Nanobody replacements against dynein light chain roadblock-type 2

The target is dynein light chain roadblock-type 2 from Sciaridae.

Target sequence: MANKTIREQREYIEECIRLIMQKKDVSDALVIDLNGYPMKSTMSDELTLRHIGLYGQVIDKARFMLTQLDPNDEITFMRIRSKNHEVIITPDDKCIFLVIQNPRSEDRL

Starting nanobody, numbered sequentially along the chain: QVQLQESGGGLVQPGGSLRLSCAASGSTSSINWIGWYRQPPGKQREWVATIFNDGRLLYADSVKGRFAISRDNAKNTVYLQMNDLKPEDTAVYYCNAQVRFTQSWGQGTQVTVSS

Folding the sequences together gives this model.
Amino acid sequence: MANKTIREQREYIEECIRLIMQKKDVSDALVIDLNGYPMKSTMSDELTLRHIGLYGQVIDKARFMLTQLDPNDEITFMRIRSKNHEVIITPDDKCIFLVIQNPRSEDRL
Amino acid sequence: QVQLQESGGGLVQPGGSLRLSCAASGSTSSINWIGWYRQPPGKQREWVATIFNDGRLLYADSVKGRFAISRDNAKNTVYLQMNDLKPEDTAVYYCNAQVRFTQSWGQGTQVTVSS
Repeated sequence: MANKTIREQREYIEECIRLIMQKKDVSDALVIDLNGYPMKSTMSDELTLRHIGLYGQVIDKARFMLTQLDPNDEITFMRIRSKNHEVIITPDDKCIFLVIQNPRSEDRL
Repeated sequence: QVQLQESGGGLVQPGGSLRLSCAASGSTSSINWIGWYRQPPGKQREWVATIFNDGRLLYADSVKGRFAISRDNAKNTVYLQMNDLKPEDTAVYYCNAQVRFTQSWGQGTQVTVSS
């Protein structure tokens, strides 16, 4: 099992965010550690804290439901599409990536 | 489980000061951060300030320079020092503790700034 130093993990996350933000439909990105601390965010402080609380509960409930159905399974990807947004949630080894996209962009996609 | 109790609210004239306290009990070692929120009459609850376990402080733009959040770890208490109070600061002030992704809320303390 390969372990990363804290500096290496931070550099990896910053590079991931940079690449994610280059995609046309992405408006914001947020990385949360497994304890619920914000590691990096493109949103304001208020919006960041609000997103952690709300989506963190969604993630935890989804994991609980999966554990009740198949304890050997795990979530690798979640997508929530609403009228005005699409939120993509990708757990990683030591953090959670949360990406917010515009649901429809005509020519700039 | 974490329980929170606010105190220190009251009636104050514009330009005055108040200090709010948020006393935490229960599983306090599991708290990631404590925040202050307020709900003005007839409006939605809004974020005011947050103090993280590591000491980082965050403030809403509307209170920067006038409010200061601090913590006394020996008493498990977080404070909100409110200076230069304005009528628009009138609200019920709530403290909130975040344990990973779960929030616990206090019952609130009324702050009234009368002109």

All structures and binding outcomes here are computed predictions, not measurements.

Mutant 1. R100G, in the binder's CDR3 loop, ranks worse than the starting design, which serves as the template. The arginine forms a salt bridge with target D60, hydrogen-bonds to the backbone of target L34 and rests against target N35. Glycine only grazes target N35 and G36. Removing the arginine also relieves a like-charge approach to target R63, but in this setting the lost contacts seem to matter more.

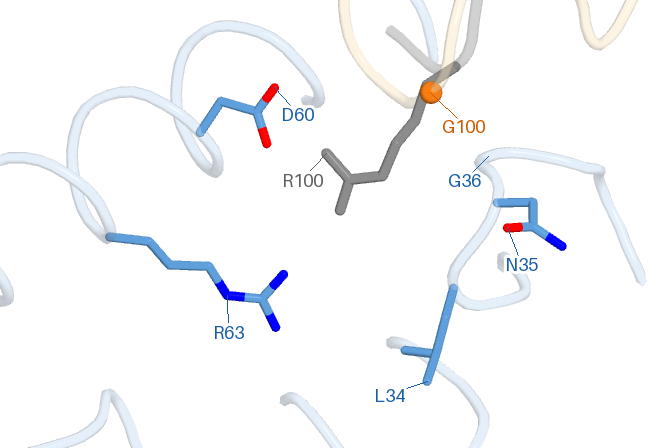
Binder replacement R100G, with the old side chain in gray, the new residue in orange and target L34, N35, G36, D60 and R63 in blue. In every panel, a dashed line is a polar contact in that particular model; the text follows the consensus of the predictions, so the two can differ.

Mutant 2. W33F in CDR1, N53G in CDR2 and R100S in CDR3 together underperform the template in silico. At binder position 33, phenylalanine keeps tryptophan's contact with target L49 but misses target G36 and I52. The glycine gives up a faint contact with target Y37. The serine stays against target N35 without the salt bridge to target D60, which now hydrogen-bonds to binder T102. No single replacement can be blamed.

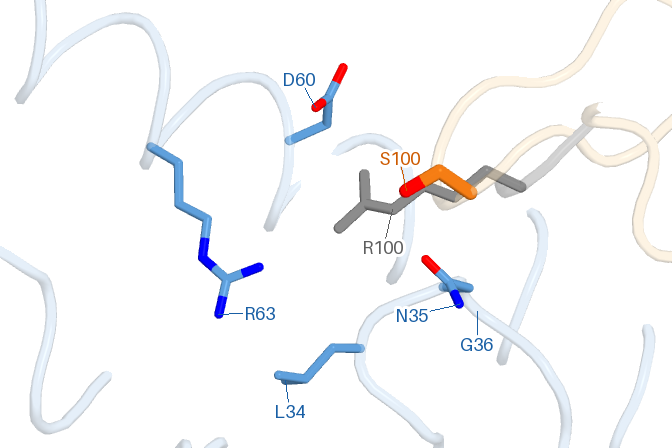
Binder replacement R100S beside target L34, N35, G36, D60 and R63.

Mutant 3. W33I ranks level with the template and is not kept. Tryptophan spans target G36, L49 and I52, whereas isoleucine lies against target Y37. Elsewhere, binder R56 gains a hydrogen bond to the backbone of target P38, and binder R100 stops packing against target N35. These gains and losses may roughly cancel.

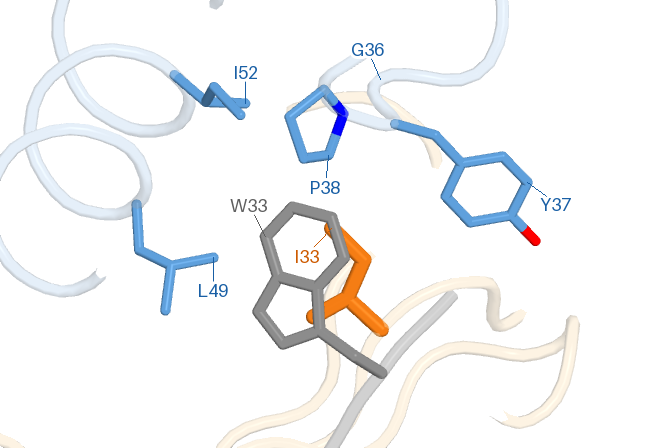
Binder replacement W33I with target G36, Y37, P38, L49 and I52.

Mutant 4. F52L, in CDR2, outperforms the template in silico. Phenylalanine touches target Y37, P38 and L49, and the smaller leucine keeps only P38. Binder W47, R100 and F101 also lose some packing. However, binder D54 now lies against target Y37, and binder R56 hydrogen-bonds to the backbone of target P38, suggesting that less bulk lets CDR2 settle against this target loop. This mutant becomes the template.

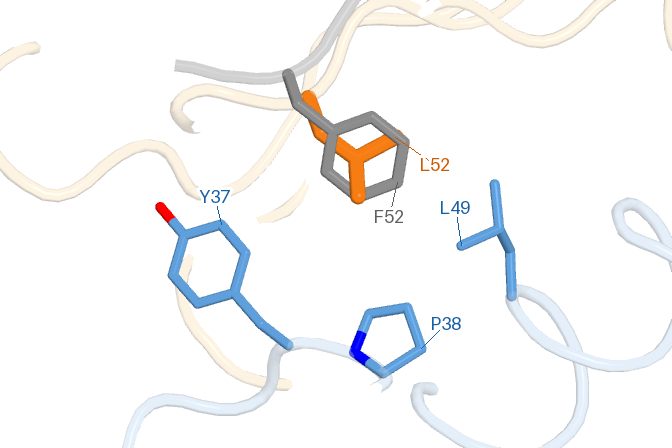
Binder replacement F52L near target Y37, P38 and L49.

Mutant 5. With I31W and N32T in CDR1 and L58I in CDR2, the design scores below the template. Binder position 31 goes from skimming target Y37 to hydrogen-bonding with it through the binder backbone. Threonine preserves asparagine's bond to the backbone of target N35 and its contact with target Y37, while the new isoleucine still meets target D45 and L49. Binder D54 loses its packing with target Y37, but otherwise the contacts do little to explain the drop.

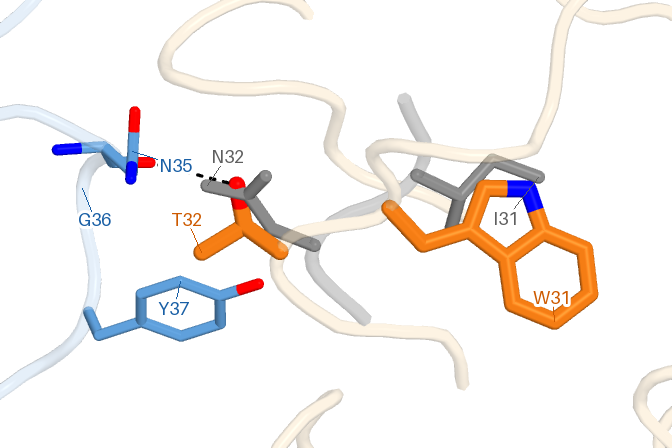
Binder replacements N32T and I31W beside target N35, G36 and Y37.

Mutant 6. N53R ranks better than the template. Both asparagine and arginine lie against target Y37, so the informative change is next door: binder D54 now hydrogen-bonds to that tyrosine through both backbone and side chain. Binder R100 regains its packing with target N35, while binder L52 and R56 let go of target P38. The arginine plausibly helps by arranging CDR2 around the tyrosine, whose ring offers packing and whose hydroxyl offers hydrogen bonds. The template now carries F52L and N53R.

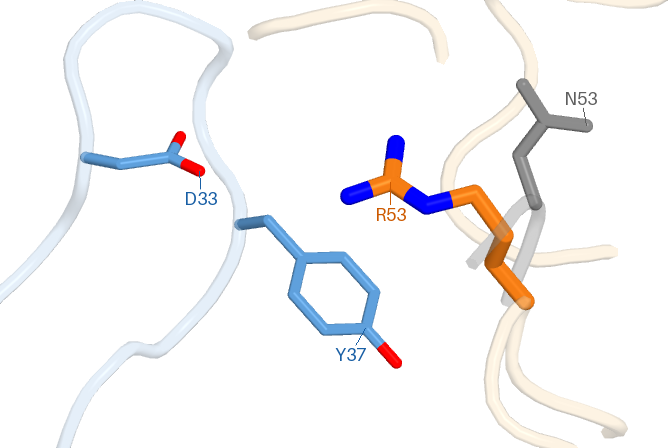
Binder replacement N53R with target D33 and Y37.

Mutant 7. T102R, in CDR3, leaves the ranking essentially unchanged, so the template stands. Threonine only brushes target Q57, while the longer, positive arginine forms a salt bridge with target D60. Binder R100 loses its own bridge to that aspartate, along with its closeness to target R63, and binder F101 leaves target I52. One salt bridge appears to substitute for another with little net benefit.

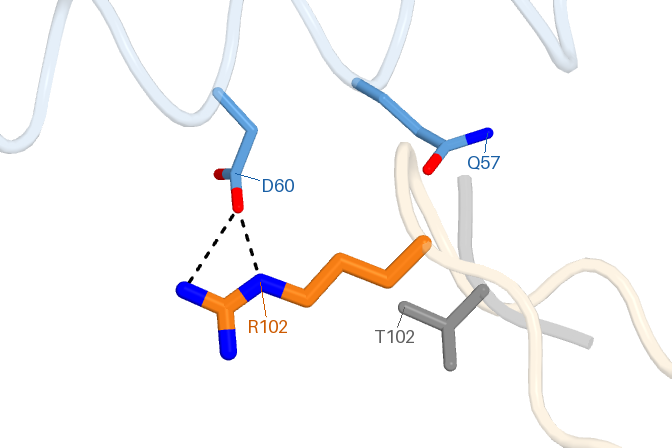
Binder replacement T102R near target Q57 and D60.

Mutant 8. L52I, L58D and F101E together score far below the template. The mutant cannot be placed reliably on the target, so its contacts are unknown. In the template, binder L52 meets target L49, binder L58 meets target D45 and L49, and binder F101 covers target G36, I52, G56 and D60. The new carboxylates would replace hydrophobic packing with negative charge near target D45 and D60. Repulsion is a reasonable guess, although the replacements are not tested separately.

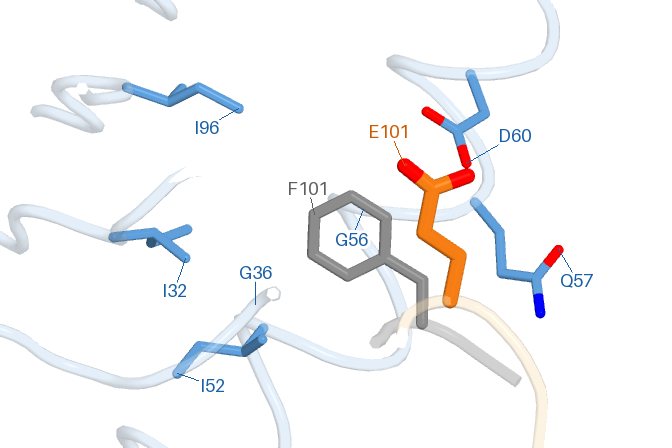
Binder replacement F101E, with the mutant laid onto the template's pose, among target I32, G36, I52, G56, Q57, D60 and I96.

Mutant 9. W33V underperforms the template in silico by a wide margin. Tryptophan reaches target L49 and I52 on a helix, whereas valine hardly reaches even L49. Binder W47 picks up that leucine, but binder N32 and R53 both lose their packing with target Y37. Since the similar isoleucine is tolerated in mutant 3, losing the ring is not a sufficient explanation. Valine may be just too short, or this template may depend more on bulk here.

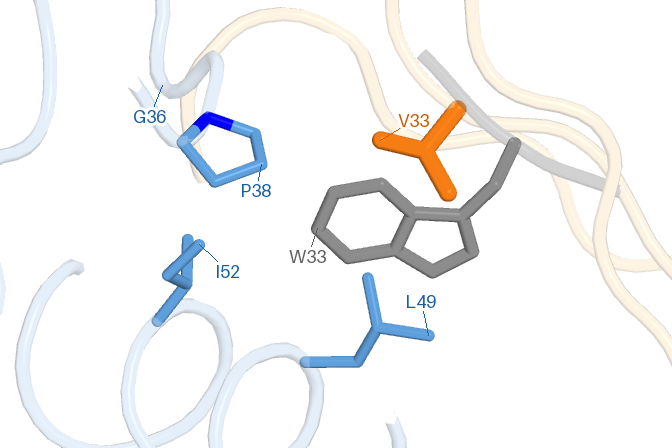
Binder replacement W33V with target G36, P38, L49 and I52.

Mutant 10. R100G, now made alongside the inherited F52L and N53R, ranks about even with the template and is not adopted. As in mutant 1, the salt bridge to target D60 and the bond to the backbone of target L34 disappear, as does the like-charge approach to target R63. Binder F101 also loses its contacts with target I52 and Q57. The local contacts do not explain the milder outcome, though the rearranged CDR2 may make the arginine more dispensable.

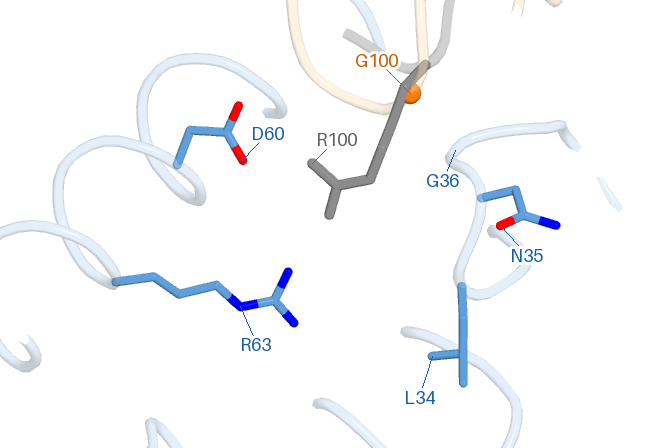
Binder replacement R100G near target L34, N35, G36, D60 and R63.

Mutant 11. Combining N32Y, D54I and L58H gives a design that ranks far worse than the template. No trustworthy bound arrangement emerges, leaving only the old contacts to reason from. Binder N32 hydrogen-bonds to the backbone of target N35 and G36, where a tyrosine may be too bulky. Isoleucine cannot reproduce the side-chain hydrogen bond from binder D54 to target Y37, and histidine puts a polar ring where leucine meets target D45 and L49. Any of these could contribute.

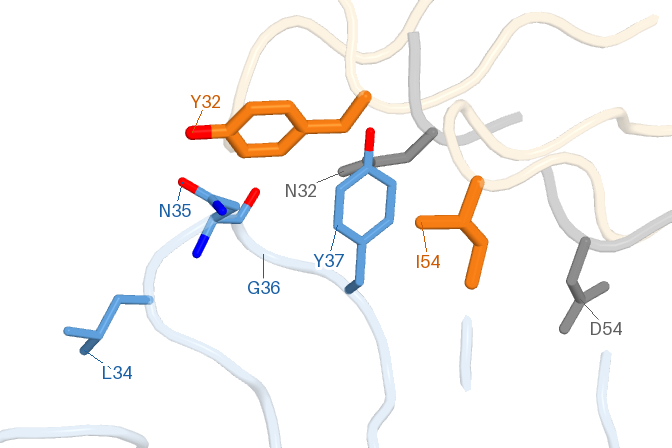
Binder replacements N32Y and D54I with target L34, N35, G36 and Y37.

Mutant 12. N32F, R53F and F101H jointly score below the template. Binder F32 still contacts target N35 and Y37 but lacks asparagine's bonds to the target backbone. Binder F53 only skims target Y37, and binder D54 loses its hydrogen bonds to that residue. Histidine at binder position 101 hydrogen-bonds to target D60 but gives up packing with target G36, I52 and G56. With all three CDRs altered, the cost cannot be assigned to one.

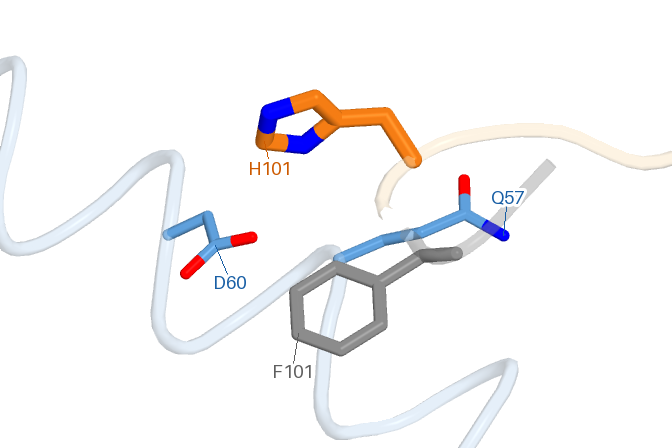
Binder replacement F101H, with the old binder laid onto the new pose, beside target Q57 and D60.

Mutant 13. The set R53Y, L58R and T102H underperforms the template in silico. Binder R58 gains a salt bridge with target D45 but loses leucine's contact with target L49, and histidine, like the threonine before it, makes only glancing contact. Binder Y53 scarcely meets target Y37, and the hydrogen bonds from binder D54 to that residue vanish again. The new charge pair apparently does not make up for the combined losses.

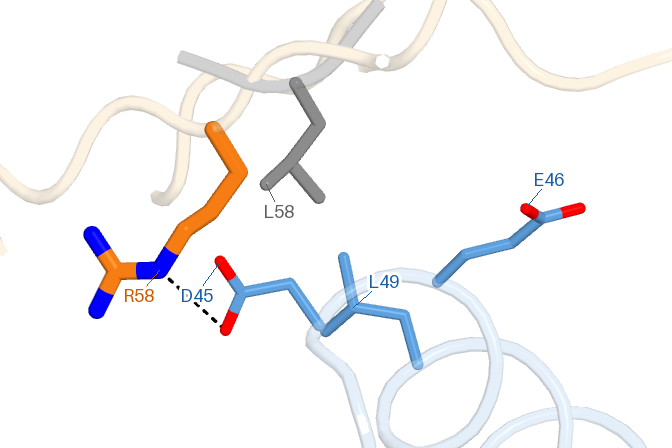
Binder replacement L58R near target D45, E46 and L49.

Mutant 14. N32H alone scores far below the template. Histidine keeps the hydrogen bond to the backbone of target N35 and lies against target N35, G36 and Y37, but it lacks asparagine's bond to the G36 backbone. Binder D54 loses its backbone bond to target Y37, and binder R100 its packing with target N35. These changes look modest for so large a drop, which may mean that the site needs asparagine's particular size and geometry.

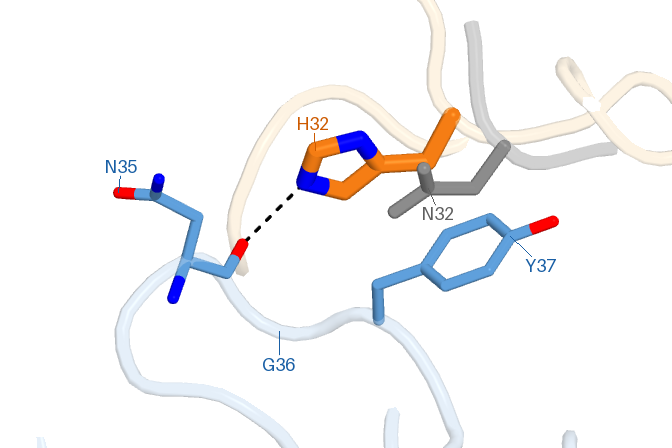
Binder replacement N32H beside target N35, G36 and Y37.

Mutant 15. R53S ranks worse than the template. Serine still rests against target Y37 and even adds a hydrogen bond to it, yet binder D54 loses both its backbone and side-chain bonds to that tyrosine. This mirrors mutant 6 and agrees with mutants 12 and 13. The likely value of arginine here is the support it gives its neighbour, which asparagine, serine and the aromatic rings do not seem to provide.

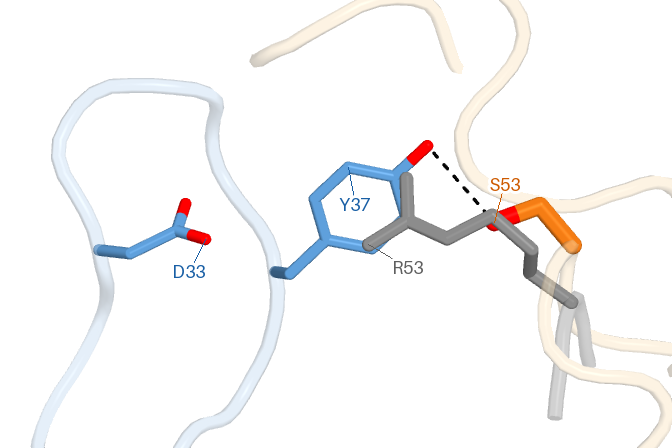
Binder replacement R53S with target D33 and Y37.

Mutant 16. With F101N, the design underperforms the template in silico. Asparagine hydrogen-bonds to target D60 and the backbone of target G56 and stays packed against both. It lacks phenylalanine's contacts with target G36 and I52 and its backbone bond to target Q57. Polar groups must shed water to make such bonds, so they probably repay less than a large ring covering this partly hydrophobic surface.

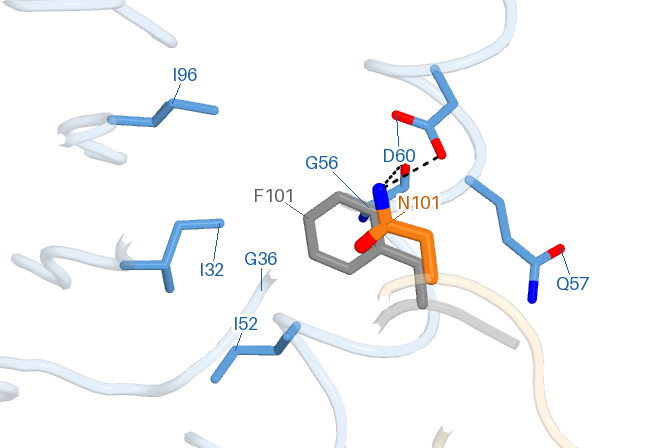
Binder replacement F101N among target I32, G36, I52, G56, Q57, D60 and I96.

Mutant 17. F101W scores on a par with the template and is not carried forward. The larger ring leaves target I52, reaches target I32, L34, N35 and I96, and hydrogen-bonds to the L34 backbone. Meanwhile, binder R100 loses its own bond to that backbone, its packing with target N35 and its salt bridge with target D60. The site accommodates tryptophan, but seemingly at the neighbouring arginine's expense.

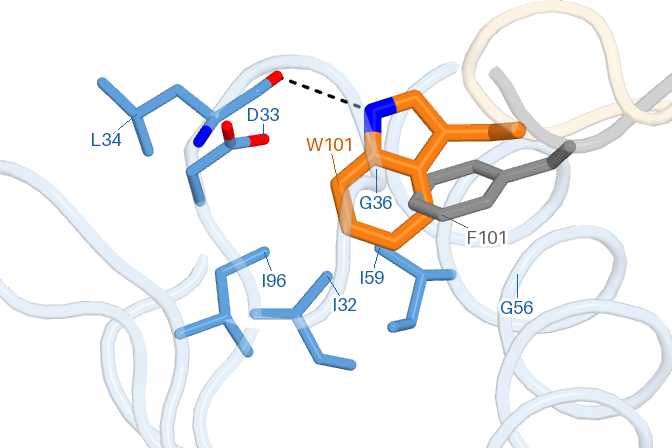
Binder replacement F101W among target I32, D33, L34, G36, G56, I59 and I96.

Mutant 18. W33F, R100G and T102R together outperform the template in silico. Binder F33 keeps tryptophan's contacts with target L49 and I52 and adds target P38. Glycine gives up most of the contacts of binder R100, including its closeness to target R63, while binder R102 takes over the salt bridge to target D60. Binder W47 gains target L49, binder Q98 gains target I52, and binder F101 gains target L34 while losing target I52 and its backbone bond to target Q57. R100G and T102R are each neutral alone on this template, and W33F is never tested alone, so the gain could come from the phenylalanine or from the combination. All three are kept.

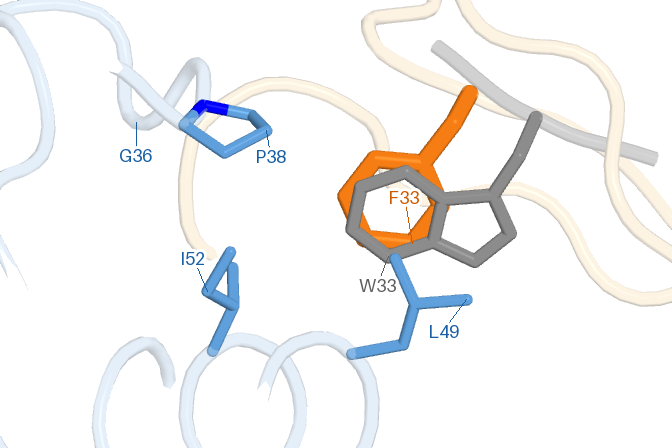
Binder replacement W33F with target G36, P38, L49 and I52.

Mutant 18 is the best design overall. It carries W33F, F52L, N53R, R100G and T102R, ranks far better than the starting nanobody and has a confidently predicted interface.

Final sequence: QVQLQESGGGLVQPGGSLRLSCAASGSTSSINFIGWYRQPPGKQREWVATILRDGRLLYADSVKGRFAISRDNAKNTVYLQMNDLKPEDTAVYYCNAQVGFRQSWGQGTQVTVSS

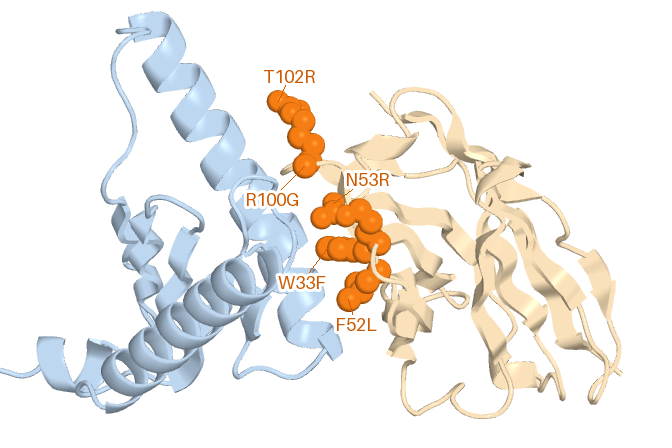
The whole final complex, with the target in pale blue, the binder in pale orange and the side chains that differ from the start as orange spheres.

The predictions favor a binder that holds the target loop from N35 to P38 with well-placed polar groups. Binder position 32 is best served by asparagine, which bonds to the loop's backbone. Binder R53 lies against target Y37, while binder D54 hydrogen-bonds to it. Leucine is preferred to phenylalanine at binder position 52, perhaps because it leaves room for this arrangement.

Along the target's helical surface, the predictions favor mostly hydrophobic packing. Binder F33 covers target L49 and I52, supported by binder W47, T50 and Q98, with binder L58 against target D45. Binder position 101 calls for a large aromatic side chain, phenylalanine or tryptophan. In the final complex, binder F101 sits between loop and helix and reaches target I32, I59 and I96. Its backbone bond to target Q57 appears there too, so the loss of that bond in mutant 18 is uncertain. An arginine at binder position 100 or 102 can pair with target D60, and the best design uses 102, avoiding the close approach to target R63.

The predictions argue against histidine at binder position 32, valine at 33, serine at 53 and asparagine at 101. On the weaker evidence of combined replacements, they also discourage other rings at binder positions 32 and 53, and acidic side chains facing target D45 or D60. An added hydrogen bond or salt bridge tends not to be favored when it costs the ring packing at binder position 101 or the bonds around target Y37.